# Mutating a minibinder against a UL56 protein

A lone tryptophan stands out on an arginine-rich helical surface of the target, a herpesvirus UL56 protein from Salinarimonadaceae. A 78-residue minibinder lays two helices against this surface. All structures and binding outcomes here come from a structure prediction model, with nothing measured experimentally.

Target: MGEAGERLRRLKRLQDVQKQRHRLEEWKLARLRQEENGLRKAQEEVLDALNADHPLHGLFLAGLGARVGSLGRAISAKQRAGAQQAVKTLEQGRRQDVAEKFVRRARRDADEEERRRDFLDYLDRHLAQTGEEPSLAAPAPASGDAPDGNASVRKPGVSAGL

Starting binder: SNEELFKNARGATEIFDKLMDNAREARRSGDEEALAEVRELKEELKALARAYIKELKKRGIGKGDVVMKKLNSILLSP

Backbone model:
């Protein structure tokens, strides 16, 4: 198993864990919005009671007024918490996008490593048979993109420290 | 709504299953970074599971329900 293949597997695992974190953050945001909506409905019900055409005791009206105020403060708190969570959820989405880019790069590297190994295996079989190097033009190792100009291969098999 | 609550609860159990798969692979590979992240997410998921269990109980859902059983198993995971 090649070093690039091992790195690809590790990065895909981390990508999946980041995907699960993003789902969790999305759920937290949805909960905050549901709680805010519940508070808004409760406030509407109190306001409807205050507007009802009934003779009401003054202490009862003061209690309902206090409850409208308390609900308004709770709604504002949930709105702020929701805004903060929305930022976290968006940030986690960006991290997931970055992880996806790393996985795509690691996949290209793993494919290149496999092509190079296959070529070396071909050479070993032919050298073992004849004792001569094959005379065919060896395909240049490529990343899978069309080669343009003098792109130098710096060091195949460089340590994939992160 | 009840439909939304069950959808979200099933989503939490799916996240848990994926995290456990990732943990098993990470242990086989010695990937301590992934294991640490899975542990962190598992603790957050336990808090979520507690909230769903409380809400489902308020809706009359008993311990025999499939989703309720799975949520309780999440809480009991080490």
């Amino acid at each position: 198993m090649g070093e690039a293949g091992e790195r690809l597997r590790r990065l895909k695992r981390l990508q999946d864990v980041q995907k699960q974190r993003h789902r969790l953050e999305e759920w937290k945001l949805a909960r905050l919005r549901q709680e805010e909506n519940g508070l808004r409905k409760a406030q509407e019900e109190v306001l409807d009671a205050l507007n009802a055409d009934h003779p009401l005791h003054g202490l009862f009206l003061a209690g309902l007024g206090a409850r409208v105020g308390s609900l308004g403060r709770a709604i504002s708190a949930k709105q702020r918490a929701g805004a903060q969570q929305a930022v976290k959820t968006l940030e986690q989405g960006r991290r997931q996008d970055v992880a996806e880019k790393f996985v795509r790069r690691a996949r290209r590297d793993a494919d290149e490593e496999e092509r190079r190994r296959d070529f070396l295996d071909y050479l070993d079989r032919h050298l073992a048979q004849t004792g001569e190097e094959p005379s065919l033009a060896a395909p240049a190792p490529a990343s899978g993109d069309a080669p343009d100009g003098n792109a130098s291969v710096r060091k195949p098999g460089v340590s994939a420290g992160l | 709504s009840n439909e939304e609550l069950f959808k979200n609860a099933r989503g939490a159990t799916e996240i848990f299953d994926k995290l456990m798969d990732n943990a098993r692979e990470a242990r086989r590979s010695g990937d301590e970074e992934a294991l640490a992240e899975v542990r962190e997410l598992k603790e957050e998921l336990k808090a979520l599971a507690r909230a769903y269990i409380k809400e489902l109980k308020k809706r009359g859902i008993g311990k025999g329900d499939v989703v309720m059983k799975k949520l309780n198993s999440i809480l009991l995971s080490p």

Each design mutates the baseline, the best binder so far. Residues belong to the binder unless marked as the target's.

## I15Q, V38L

What follows from a polar position 15 and a larger 38?

Prediction: Computed binding falls sharply. In helix 1, Q15 trades isoleucine's contact with target L24 for target Q20 and W27, while E14 loses its salt bridge. L38 packs more closely against target V17, apparently without compensating.

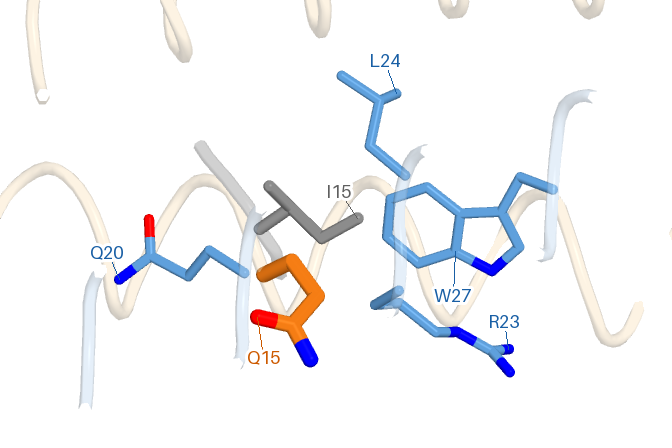
I15Q beside target Q20, R23, L24 and W27, with the old side chain gray, the new orange and target residues blue. Only one of the repeated predictions is pictured each time, with dashes for its possible hydrogen bonds; the text follows the consensus of the predictions, so the two can differ.

## E14R, E40N, E44Q

What happens when three glutamates are replaced?

Prediction: Computed binding barely moves, and the baseline stays. Their salt bridges to target R23, R21 and K28 disappear, but N40 and Q44 hydrogen-bond to the latter two, perhaps adequate substitutes.

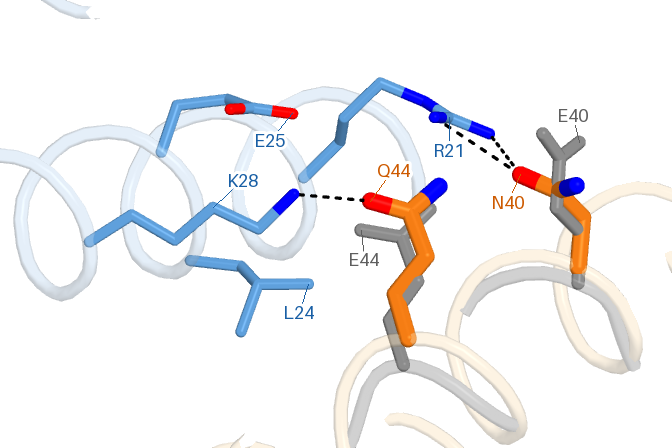
E44Q and E40N near target R21, L24 and K28.

## E4R, L41M

How do arginine at 4 and methionine at 41 fare?

Prediction: Expected affinity is similar, so neither is kept. R4 rests against target Q34 instead of hydrogen-bonding. In helix 2, M41 reaches beyond target R21 to target Q20 and L24, without evident benefit.

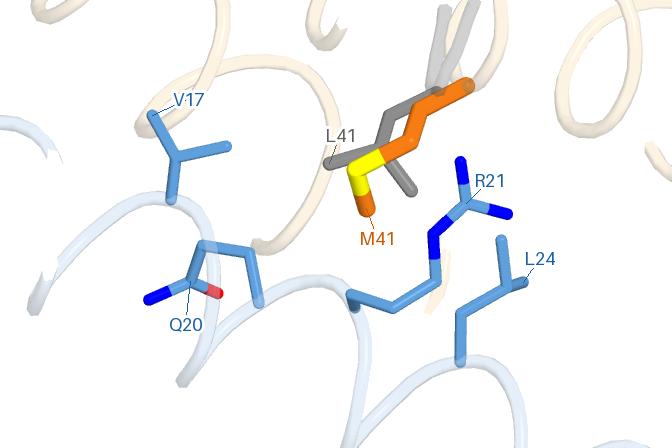
L41M among target Q20, R21 and L24.

## A26F, E37L, L45E

What if positions 26 and 37 become large hydrophobes and 45 an acid?

Prediction: This is a far poorer predicted binder, with no reliable placement. Leucine cannot reproduce E37's polar bonds to target Q18 and R21, and E45 would put charge near target L24. Either could contribute.

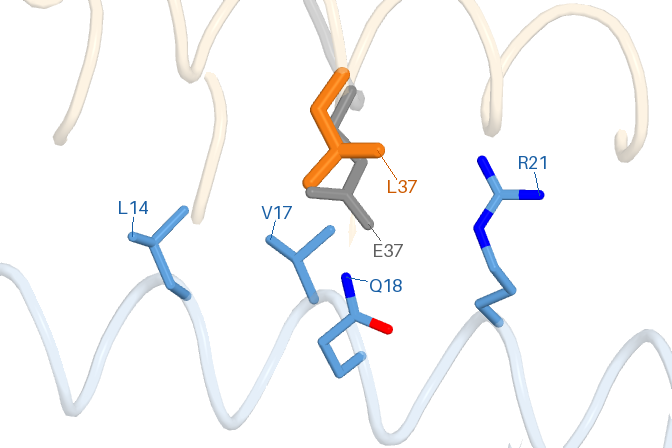
E37L overlaid on the baseline pose, near target V17, Q18 and R21.

## K18V, N22R

How does helix 1 respond to valine and arginine?

Prediction: Computed binding drops steeply, and the pose is uncertain. K18 originally lies against target Q20, and N22 hydrogen-bonds to target D16. Arginine may crowd that spot or repel target R13.

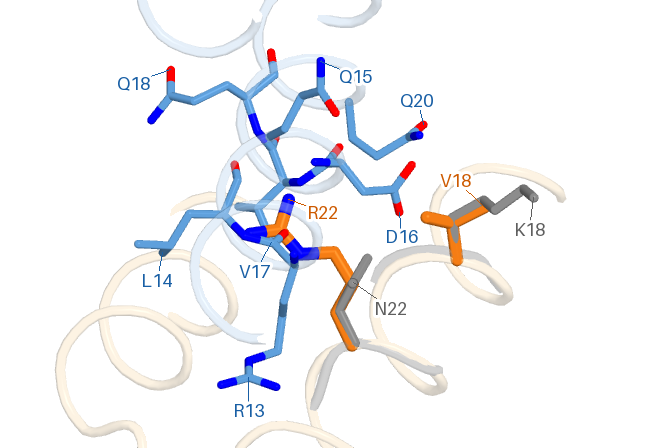
N22R and K18V overlaid on the baseline pose, near target R13, D16 and Q20.

## E25D, L41H

What do a shorter acid and a histidine do?

Prediction: The pair is expected to reduce affinity greatly, and no dependable pose emerges. Aspartate may fall short of E25's salt bridge to target R13, while histidine may poorly replace leucine's nonpolar contact with target R21.

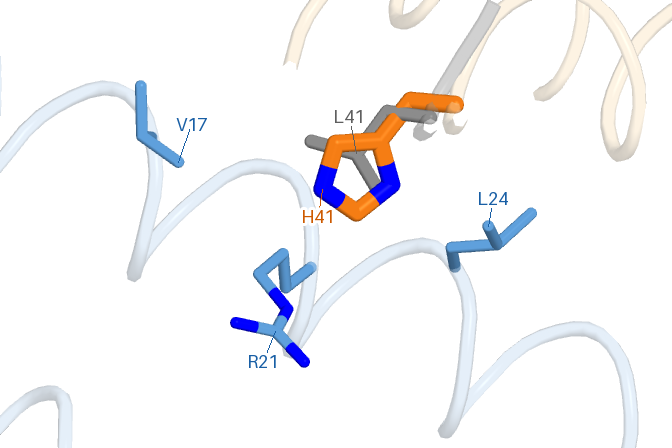
L41H with target V17, R21 and L24.

## N8D, L19V

What comes of charging position 8 and shortening 19?

Prediction: Computed binding goes far down, leaving the binder's position unresolved. In the baseline, N8 meets target W27 and L19 meets target Q20. Charge beside the ring, or valine's shorter reach and lower helix propensity, could be responsible.

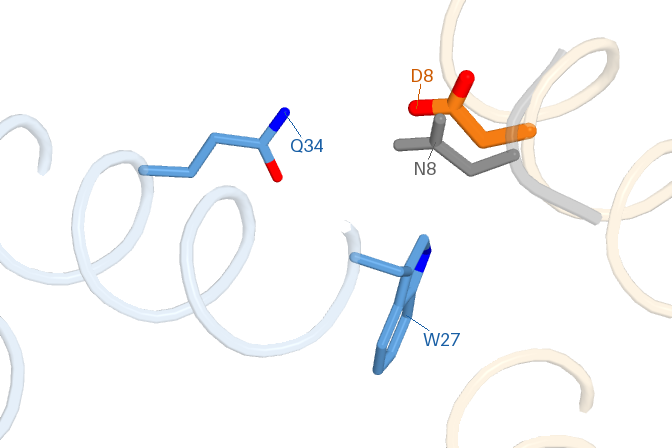
N8D overlaid on the baseline pose, beside target W27 and Q34.

## N8M, L41V

What about methionine at 8 and valine at 41?

Prediction: Computed binding goes up, making this the baseline. M8 only grazes target W27, A30 and Q34, and V41 retains the contact with target R21. Elsewhere, A12 now meets target W27 and L45 meets target L24, suggesting snugger nonpolar packing, though neither mutation can be credited alone.

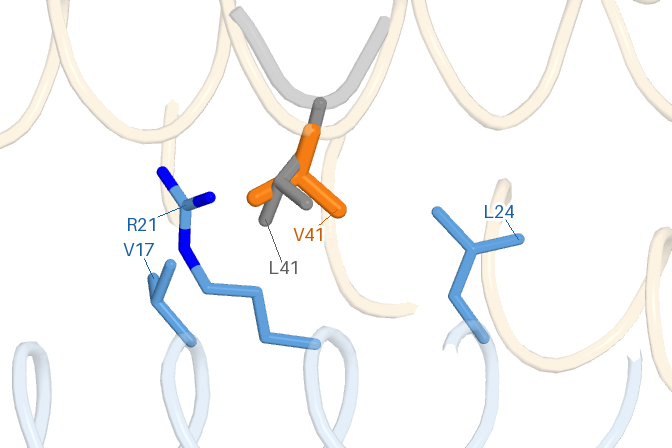
L41V beside target V17, R21 and L24.

## E14D, E40Y

How do aspartate and tyrosine compare with these glutamates?

Prediction: Expected affinity holds level, and the baseline stands. D14 turns a glancing contact with target R23 into a salt bridge, while Y40 swaps a bridge to target R21 for packing. These effects may cancel.

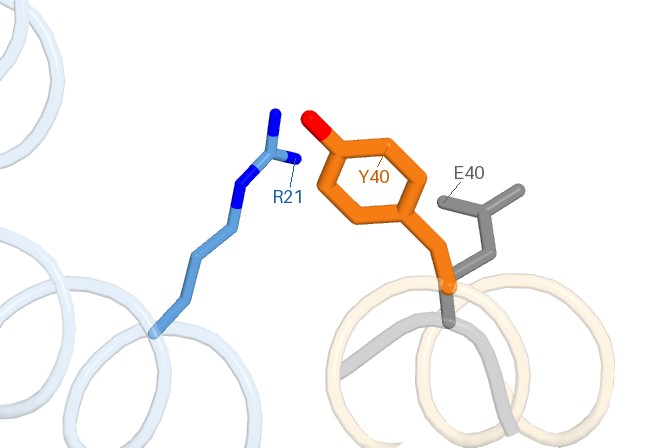
E40Y next to target R21.

## S1N, G11W, E40W

What do two tryptophans and a new first residue bring?

Prediction: The result is a poorer predicted binder. G11 skims target W27, whereas W11 leans on target E26. W40 replaces the salt bridge to target R21 with packing, and position 1 stays uninvolved. Since position 40 tolerates tyrosine, bulk at 11 is a plausible cause.

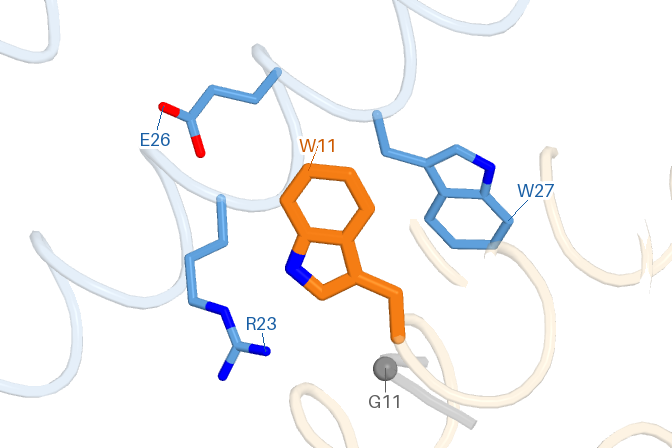
G11W near target R23, E26 and W27.

## I15A, N22R, L35E

What if position 15 shrinks while 22 and 35 gain charges?

Prediction: These mutations are predicted to destabilize the complex severely. The binder sits differently, with A15 lacking isoleucine's packing against target R23 and W27. R22 pairs with target E6 but approaches the positive target R9 and R13. E35 makes no lasting contact.

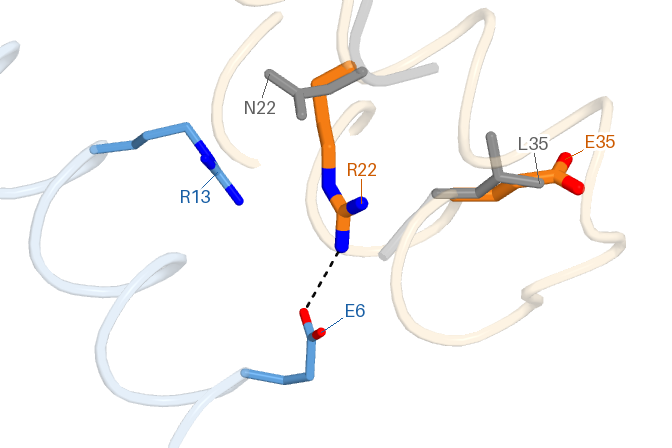
N22R and L35E near target E6 and R13, with the old binder overlaid on the new pose.

## M8D, K18H

How do aspartate at 8 and histidine at 18 perform?

Prediction: Computed binding declines. D8 lies against target W27 and H18 adds a hydrogen bond to target D16, but E25 loses its bridge to target R13. Shielding an acid from water against tryptophan may again be costly.

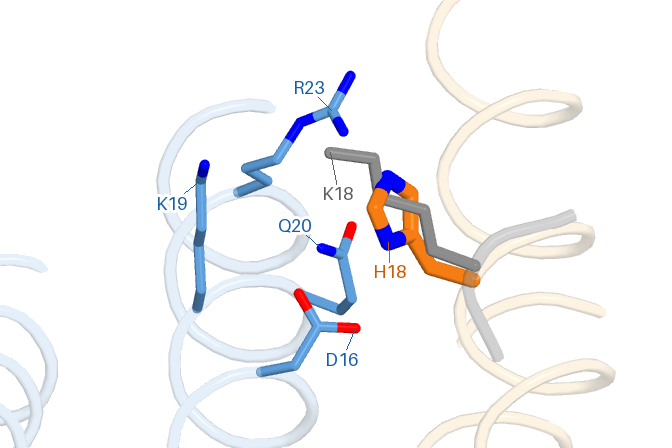
K18H among target D16, K19, Q20 and R23.

## A26E, D31I, A34P

What follows from mutating in and around the loop between the helices?

Prediction: Expected affinity is greatly reduced. The binder shifts, and D31's salt bridge, A34's packing and E25's bridge, all involving target R13, vanish. Isoleucine cannot pair with that charge, and proline may distort helix 2.

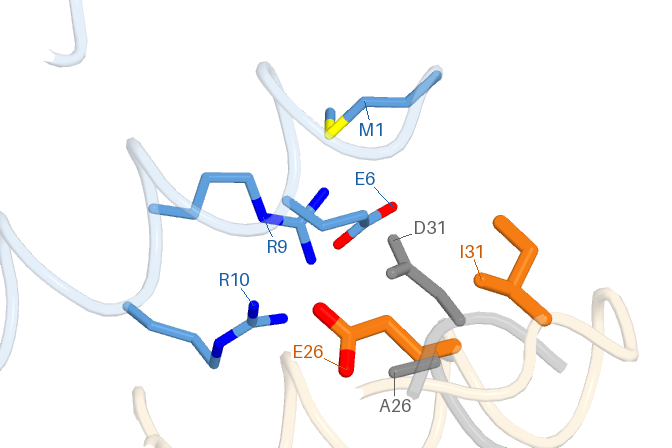
D31I and A26E near target E6, R9 and R10, with the old binder overlaid on the new pose.

## D31E, E40R

What if the loop acid lengthens and position 40 reverses charge?

Prediction: Computed binding is about unchanged, and neither mutation carries forward. E31 keeps the bridge to target R13 and adds one to target R9. Possibly offsetting this, R40 faces the like-charged target R21, and N22 releases target D16.

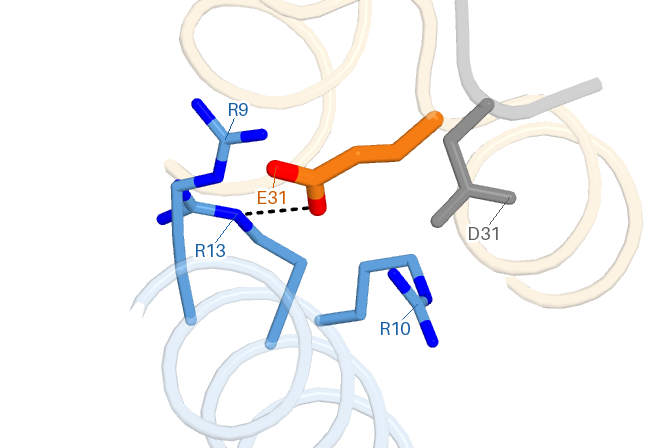
D31E with target R9, R10 and R13.

## N22L, Y52L, I61V

What is the effect of two leucines and a valine?

Prediction: Together they are expected to enhance affinity, and this becomes the baseline. L22 gives up the hydrogen bond to target D16 but still packs there and against target V17, a suitable nonpolar partner. L52 touches target R31 less than tyrosine does, and V61 has no persistent contact. The gain may be partly indirect: M8 settles against target R31 and Q34, and S29 hydrogen-bonds to target R13.

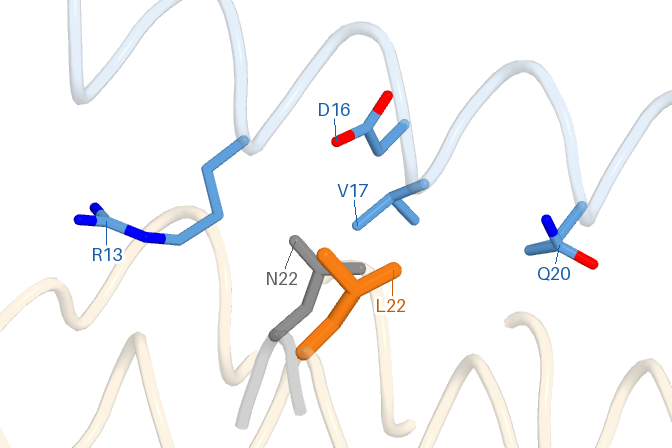
N22L among target R13, D16, V17 and Q20.

## K7F, K18S

What happens when two helix 1 lysines are replaced?

Prediction: Computed binding goes down. F7 still meets target W27 and S18 still meets target Q20, so these contacts explain little, although L45 loses its hold on target L24.

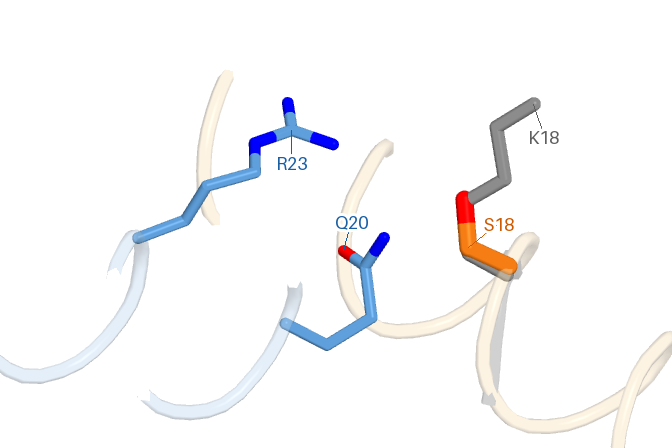
K18S beside target Q20 and R23.

## I15K, A51D

How do charges fare at two nonpolar positions?

Prediction: They give a much poorer predicted binder in another pose. K15 bridges to target D16, abandoning isoleucine's packing against target R23 and L24. Position 51 leaves target R31 and lands near the like-charged target E25. The new bridge apparently cannot repay these costs.

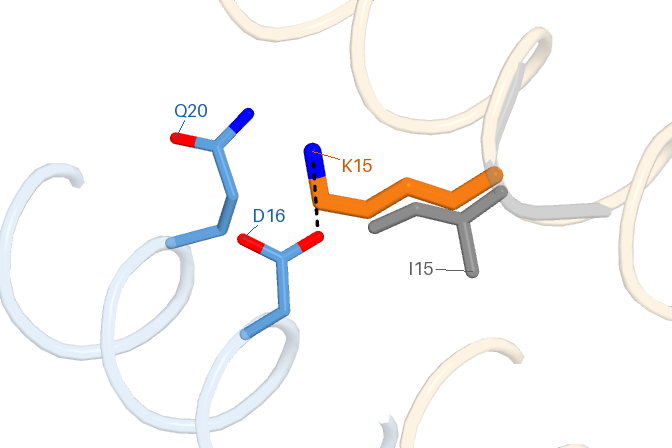
I15K near target D16 and Q20, with the old binder overlaid on the new pose.

## N8M, N22L, L41V, Y52L, I61V

The best design carries these five mutations and is a far better predicted binder than the start, with a confidently modelled interface.

Final binder: SNEELFKMARGATEIFDKLMDLAREARRSGDEEALAEVREVKEELKALARALIKELKKRGVGKGDVVMKKLNSILLSP

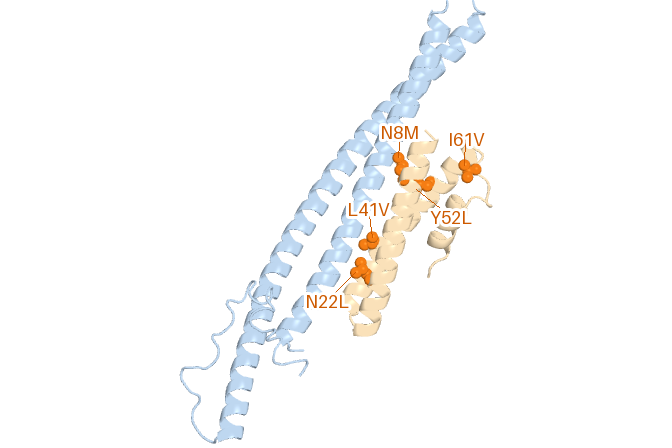
The final complex, with the target pale blue, the binder pale orange and mutated side chains as orange spheres.

## What this target wants

The predictions favor nonpolar side chains along the target helix: M8 by target W27, I15, L45 and L48 around target L24, L22 and V38 at target V17, and V41 against target R21. K18 and L19 cover target Q20.

They also favor acids facing the target's positive charges: E25 and D31 at target R13, and E37 at target R21. E40 and E44 form salt bridges too, but appear more replaceable.

The predictions disfavor a small or polar residue at 15, aspartate at 8, arginine at 22, replacing K18, and disrupting the loop beside target R13. Because every design combines mutations, these single-position preferences remain inferences.